The site on this Enterococcus type III secretion protein poses a problem of mixed chemistry: its helices present aromatic and aliphatic side chains interspersed with glutamates, so a binder must cover nonpolar surface while accommodating negative charge. The starting design is an 85-residue minibinder that meets it with two helices and a connecting loop. All structures and binding outcomes here are computed, not measured.

Target: MDKKRTMADVSKQVSALEDERYTSQKKKKLWEEYQEHWAYLQREEQAILEEVAYLSQGTVAINHATQQLTYFEEEQRSFARTFDSIDEHFEQKEKEFYVREDQLTEAYYDAKKQEEATDDEI

Starting binder: MRRRRRRSERQRRIRKRIEKLIKVRDKKKKQIYYMADFFFSDGSPFDDDDDDDPDDLADLLFSLFEPTARSLEWYEALMAAVRRR

The two are predicted to dock like this:
């Protein structure tokens, strides 16, 4: 259960929040770079699979080449869903950081007001 | 006749493409493992509170990429089919 916090307590929590947010933003950047490189590899694989299918026409190998294209498309859909979930994770973390930041700002102001009231007593 | 040379040339072109494909798939596999290691710390959407092993996330992502032998075994089947008439 949260109790009254001093300005020093709140400042410590703000610093911890800033460190956590910085780590999350760095992970998000690396995630975006990962997605770009993954998309590049997917394009490369798709082009190769289509070329193998083309070269395999008129032979029984076309059945295997076509099956590989089907597997590739299933893979694309599965990863797209997973990637969307990871994107949503980072979006939710940013929302949580804003809420926590607002709460800490209010807590700091309340602590400051409390300390100023104490100083005014005779 | 010259059918053997044309078949041999087609097989060579397919083989070169498959060798390139295997390299691309190996890079994708490595990226799945790097992603799993990278996201094991905190904030993973697949993270669970039971002293998680980063290999659990890698196994999940790997299962999306490598449905049992579908992607890796087809090379041998394809080349066998190309050799057969």
């Amino acid at each position: 259960m949260d109790k009254k916090r001093t300005m020093a307590d709140v400042s410590k929590q703000v610093s911890a929040l800033e460190d956590e947010r910085y780590t999350s933003q760095k992970k998000k950047k690396l995630w975006e770079e990962y997605q770009e490189h993954w998309a590049y590899l997917q394009r490369e694989e798709q082009a190769i699979l289509e070329e193998v299918a083309y070269l395999s026409q008129g032979t029984v190998a076309i059945n295997h080449a076509t099956q590989q294209l089907t597997y590739f498309e299933e893979e694309q859909r599965s990863f797209a869903r997973t990637f969307d979930s990871i994107d949503e994770h980072f979006e939710q973390k940013e929302k949580e950081f804003y809420v926590r930041e607002d709460q800490l700002t209010e807590a700091y102001y309340d602590a400051k007001k409390q300390e100023e009231a104490t100083d005014d007593e005779i | 006749m010259r059918r053997r040379r044309r078949r041999s040339e087609r097989q060579r072109r397919i083989r070169k493409r498959i060798e390139k494909l295997i390299k691309v798939r190996d890079k994708k596999k490595k990226q799945i493992y790097y992603m799993a290691d990278f996201f094991f710390s905190d904030g993973s959407p697949f993270d669970d509170d039971d002293d998680d092993d980063p290999d659990d996330l890698a196994d999940l992502l790997f299962s999306l990429f490598e449905p049992t032998a579908r992607s890796l075994e087809w090379y041998e089947a394809l080349m066998a089919a190309v050799r057969r008439r």

Mutations are always in the binder, and each trial is compared with the parent sequence, the best design up to that point.

Trial 1, F38Q/F39R, replaces two helix 1 aromatics that pack against target K27/L30 and W31/F90, respectively. The variant is predicted to bind less avidly than the parent. Q38 only grazes target L30, R39 finds no stable partner, and the pose moves. Polar side chains probably suit this largely nonpolar patch poorly.

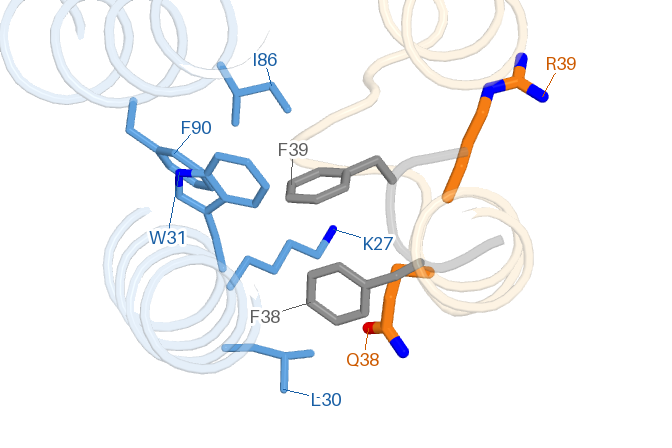
F38Q/F39R near target K27, L30, W31 and F90, with old side chains gray, new ones orange and target residues blue. Here and below, any dashes link polar atoms that lie close in one sampled model; the discussion ignores those that don't recur across predictions.

Trial 2, S41K/R70N, alters a loop serine hydrogen-bonded to target K27 and a helix 2 arginine that brushes target Y71. Should it be adopted, the target is expected to be held about equally tightly. Neither replacement makes lasting contact, suggesting that the original interactions contribute little.

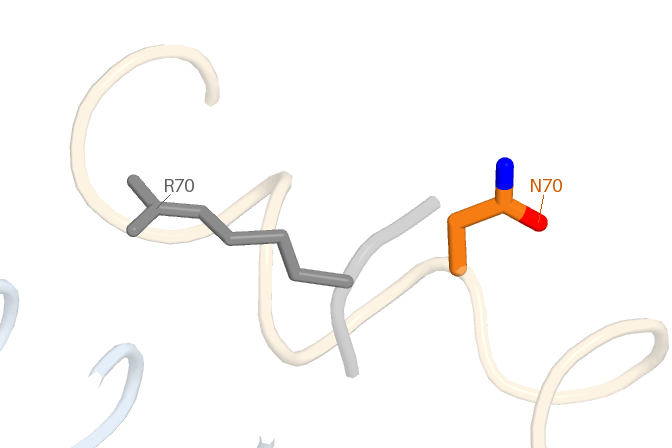
R70N, with the old binder laid onto the new pose and no target residue close enough to draw.

Trial 3, L21M/S71E, changes a helix 1 leucine lying against target E45, I48 and L49, and a helix 2 serine without steady contacts. As modeled, it leaves binding essentially unaffected. E71 remains unengaged, while M21 keeps I48 and L49, so a flexible aliphatic chain seems an adequate substitute.

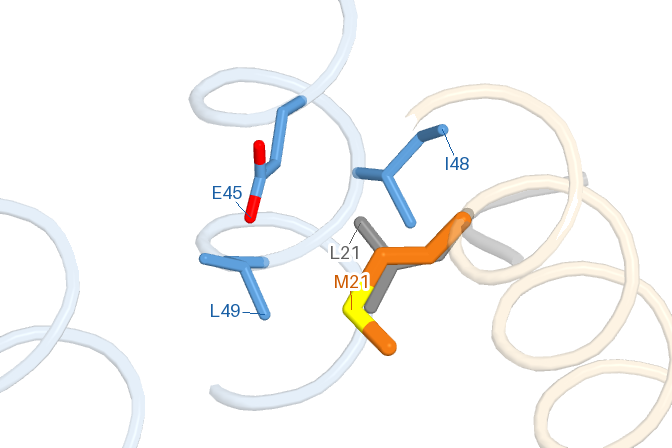
L21M beside target E45, I48 and L49.

Trial 4, F39W/R70F, revisits the residues that meet target W31/F90 and Y71. With these mutations in place, predicted engagement is worse. W39 adds target K27 to its partners and F70 reaches target E45, I48 and L49, but the binder shifts and its R17 loses a salt bridge to target E51. The added bulk may disturb the fit elsewhere.

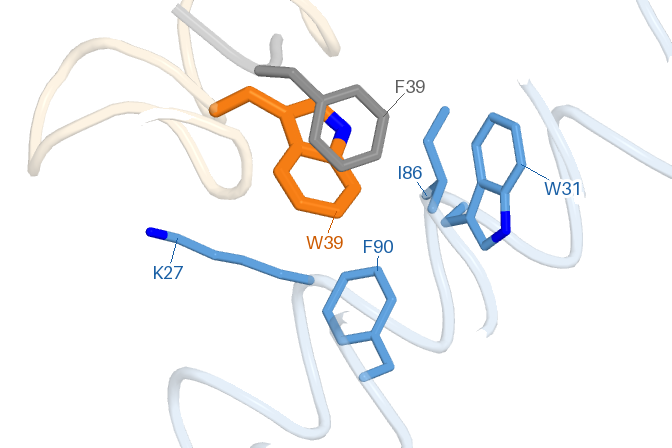
F39W among target K27, W31, I86 and F90.

In trial 5, L78I/A81G alters helix 2 where it rests on target V60, A61 and H64. Computed binding deteriorates. I78 retains only H64, G81 makes glancing contacts, and the pose changes. Thinner packing and the lower helix propensity of both replacements are plausible causes.

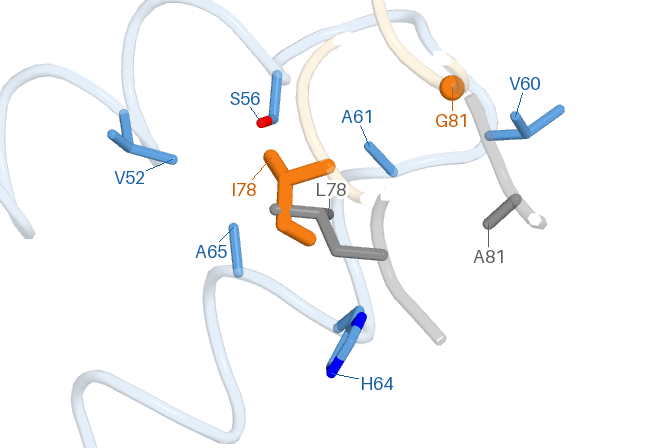
L78I/A81G facing target V60, A61, H64 and A65.

Trial 6, K20N/S44G, replaces a helix 1 lysine touching target I48 and a loop serine with no regular partner. The prediction is no appreciable change. Neither new residue engages the target. In a shifted pose, binder R10 pairs with target E51 in place of binder R17, which may offset the losses.

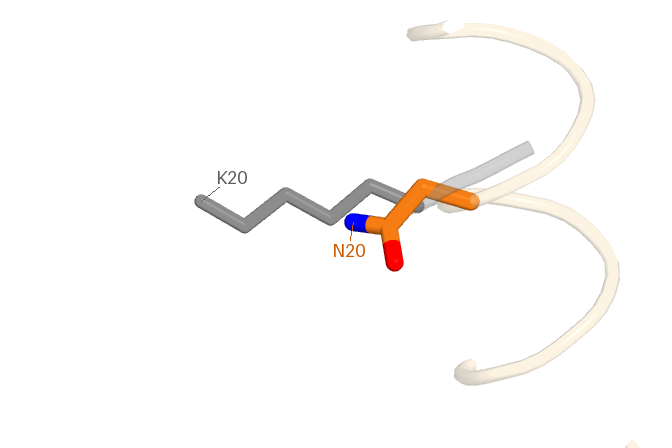
K20N, with the old binder laid onto the new pose and no target residue within drawing range.

Trial 7, R17D/W74R, removes the helix 1 salt bridge to target E51 and a helix 2 tryptophan contacting target V52 and Q68. This binder is predicted to bind more avidly and becomes the parent sequence. D17 sits against target I48 and V52, and R74 against target Q68 and Y71. The binder repositions, bringing its L57 onto target H89 and its L61 onto target I86. Because D17 lies near the like charge of E51, the gain may reflect the new seating more than local chemistry; neither mutation can be credited alone.

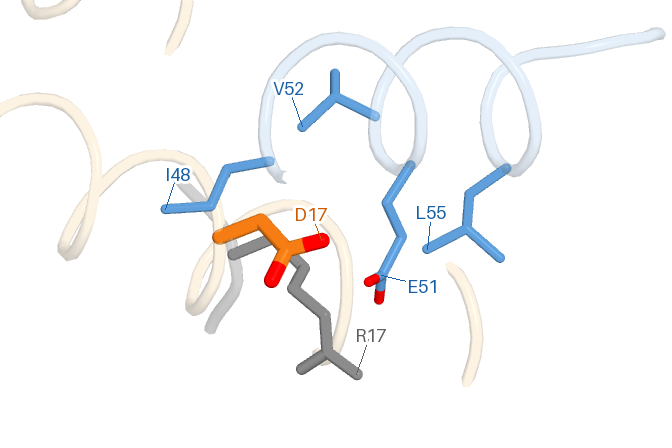
R17D near target I48, E51, V52 and L55.

Trial 8, L21M/L57Y, changes the leucines covering target E45/I48/L49 and, from helix 2, target I86/H89. If it is adopted, the target is expected to be held far more weakly. M21 again keeps I48 and L49, but Y57 disengages and binder L61 leaves I86. Since the earlier parent tolerated L21M, the bulky tyrosine is the likelier cause.

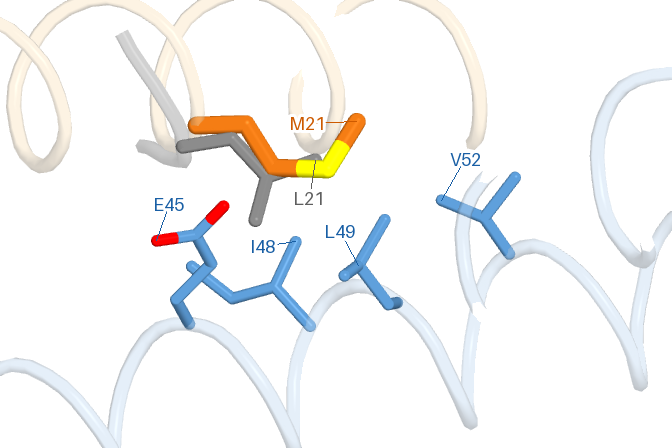
L21M beside target E45, I48, L49 and V52.

Trial 9, I14D/F39Y, alters a helix 1 isoleucine on target L55 and the phenylalanine that now only skims target K27 and F90. In the model, it severely impairs binding. No reliable pose emerges, so new contacts cannot be assigned. Placing a carboxylate against leucine could be costly, but F39Y may also contribute.

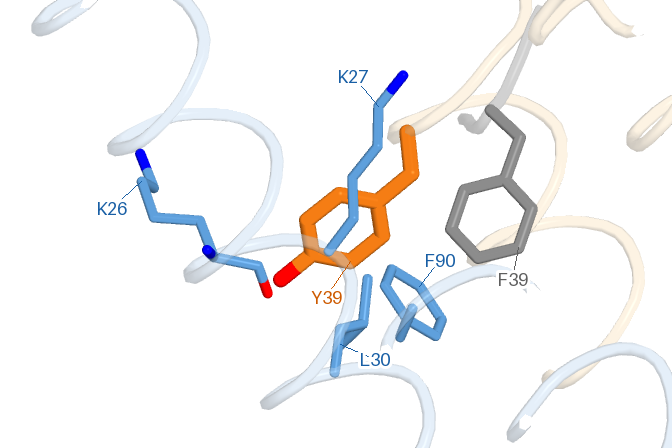
F39Y, with the variant laid onto the earlier design's pose near target K26, K27, L30 and F90.

Trial 10, K20E/L78F, replaces residues that contact target I48 and H64, respectively. With both in place, predicted engagement is much worse. Neither holds a partner, and the displaced binder loses the packing of its L57 and L61. The lost I48 contact, tolerated earlier with K20N, seems an insufficient explanation; the ring at 78 may fit poorly, or E20 may be repelled by the target's glutamates.

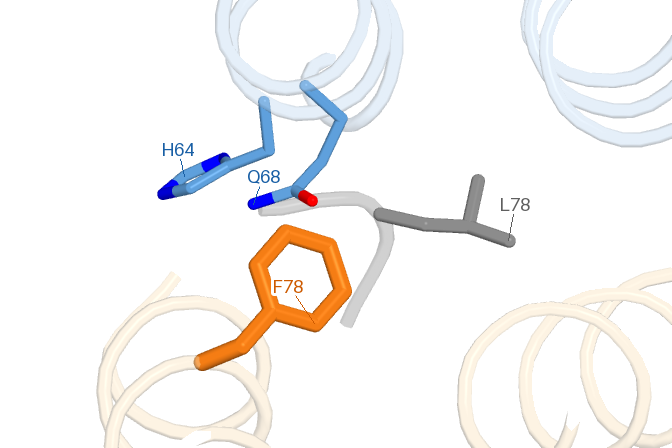
L78F near target H64 and Q68, with the old binder laid onto the new pose.

Trial 11 is K28Y/F39D. In helix 1, K28 packs against target W38 and L41, hydrogen-bonds to target Q42 and forms a salt bridge with target E45; F39 lightly touches target K27 and F90. Computed binding deteriorates sharply. In an altered pose, Y28 meets target Y34 and W38 without either polar interaction, and D39 is unengaged. Both losses could matter.

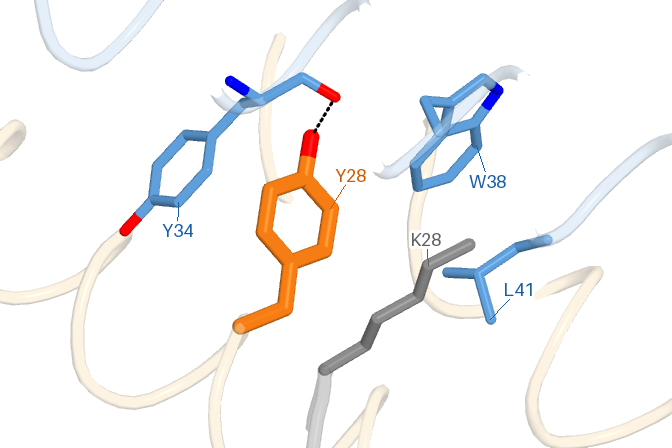
K28Y near target Y34, W38 and L41, with the old binder laid onto the new pose.

Trial 12, K28Y/Y75N, changes the same lysine and a helix 2 tyrosine that hydrogen-bonds to target E45 and lies against target L49 and Q68. The prediction is a large regression. Y28 packs on target W38, L41 and Q42 and bonds to the backbone of the latter two, while N75 scarcely reaches Q68. These contacts apparently cannot make up for depriving E45 of two polar partners.

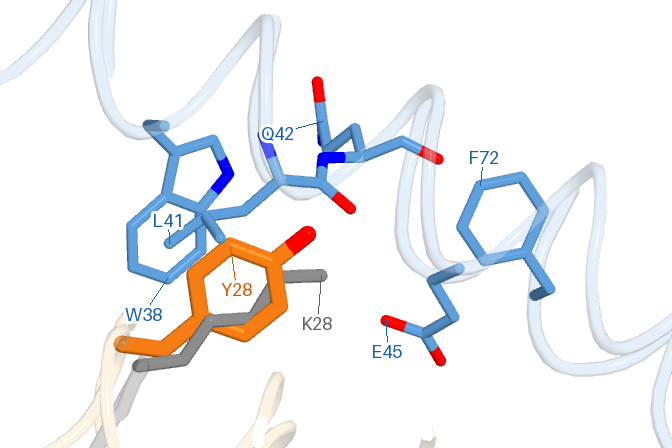
K28Y among target W38, L41, Q42, E45 and F72.

Trial 13, L21I/L57N, returns to the leucines on target E45/I48/L49 and I86/H89. The variant is predicted to bind less avidly. I21 keeps I48 and L49, N57 loses contact, and helix 2 gives up packing on target F79, F83 and I86 as the pose moves. As with L57Y, losing the leucine may loosen this stretch, although L21I is not tested separately.

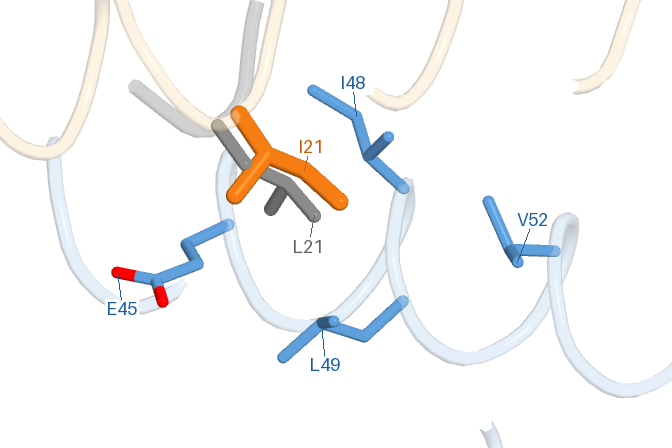
L21I beside target E45, I48, L49 and V52.

Trial 14, V24I/T68V, changes a helix 1 valine against target L41, E44 and E45, and a helix 2 threonine barely reaching target W38, E75 and F79. With its adoption, the target is expected to be held more tightly, and the variant becomes the parent sequence. I24 keeps the same partners, and V68 packs on W38. An extra methylene and a methyl in place of a hydroxyl probably improve nonpolar packing, though their shares are unresolved.

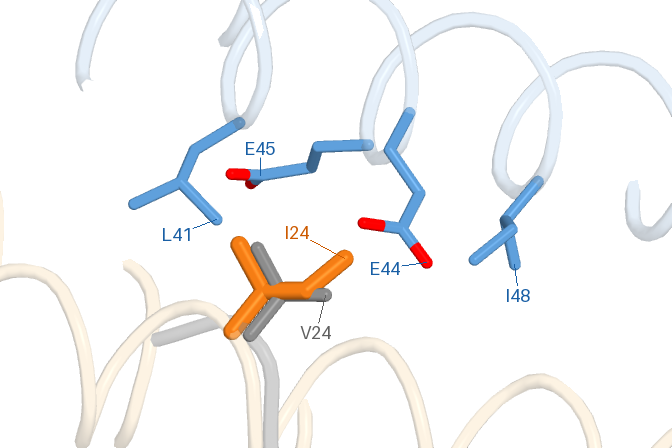
V24I against target L41, E44, E45 and I48.

Trial 15, I14M/P67I, replaces the isoleucine on target L55 and a helix 2 proline on target E75 and F79. As modeled, binding is about the same. Both replacements preserve these contacts, and M14 adds target S56, suggesting some latitude among nonpolar residues.

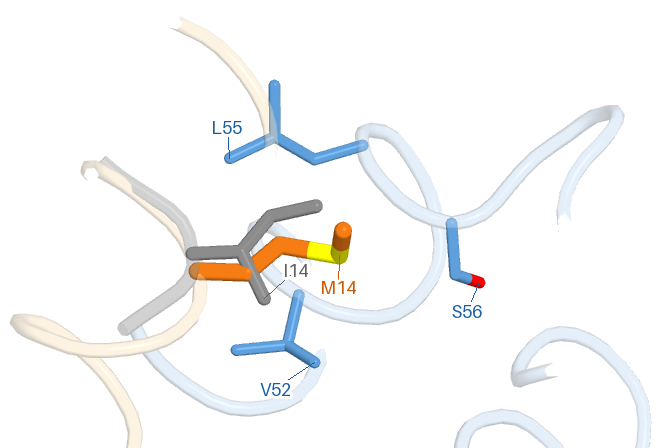
I14M near target V52, L55 and S56.

Trial 16, P67M/R74N, alters that proline and the arginine lying along target Q68 and Y71. With these changes, predicted engagement is worse. M67 keeps its partners and adds target S78, whereas N74 makes only marginal contact. The shorter reach at 74 is the more apparent liability, but it is not isolated.

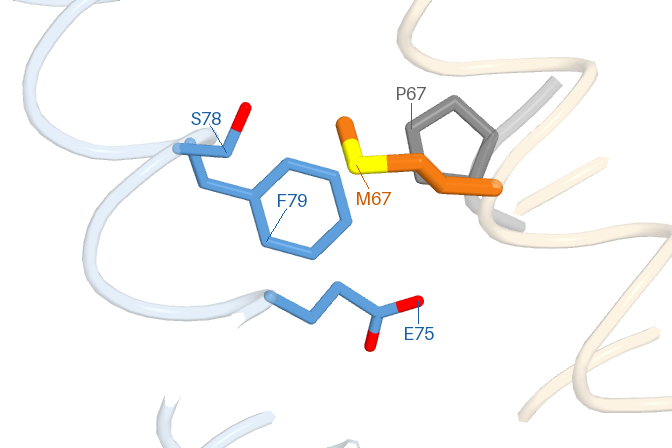
P67M facing target E75, S78 and F79.

Trial 17, R13E/L21F, changes a helix 1 arginine that pairs with target E51 and touches target L55, together with the leucine on target E45/I48/L49. Computed binding falls steeply. E13 brings like charge close to E51, F21 loses I48, and the binder shifts. Repulsion and an ill-fitting ring may both contribute.

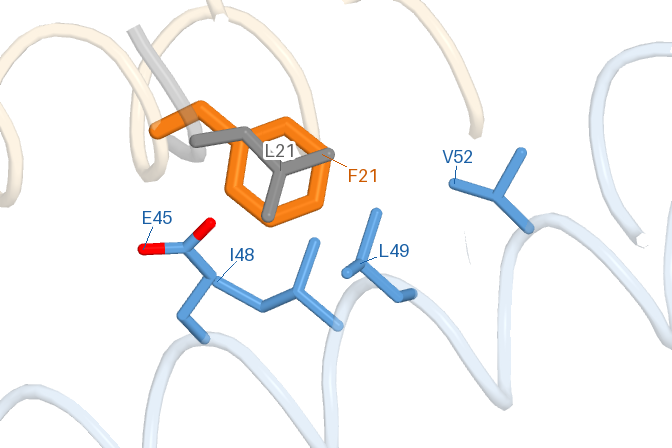
L21F beside target E45, I48, L49 and V52.

The best design is that of trial 14, carrying R17D/V24I/T68V/W74R. It has a confidently modeled interface and is predicted to bind far better than the start.

Final binder: MRRRRRRSERQRRIRKDIEKLIKIRDKKKKQIYYMADFFFSDGSPFDDDDDDDPDDLADLLFSLFEPVARSLERYEALMAAVRRR

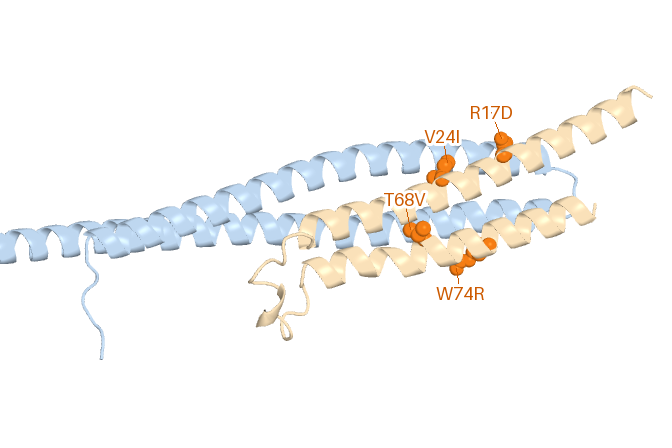
The final complex, with the target pale blue, the binder pale orange and side chains that differ from the start shown as orange spheres.

The predictions favor aliphatic packing along both binder helices: isoleucine or methionine at 14 against target L55, leucine or methionine at 21 against target I48/L49, I24 against target L41, and V68 against target W38. They also favor keeping L57 on target I86/H89, L78 on target H64, and the phenylalanines at 38 and 39 on target L30, W31 and F90. Among polar residues, they favor K28 and Y75 as partners for target E45, R13 for target E51, and the long R74 along target Q68/Y71.

Variants with larger rings at 21, 57 or 78, tyrosine at 28, or acids at 13, 14, 20 or 39 all fare poorly in the models, although each change is tested only alongside another. D17 shows that an acid can be accommodated near target E51. Overall, the predictions favor close nonpolar packing with the polar partners of E45 preserved, rather than added bulk.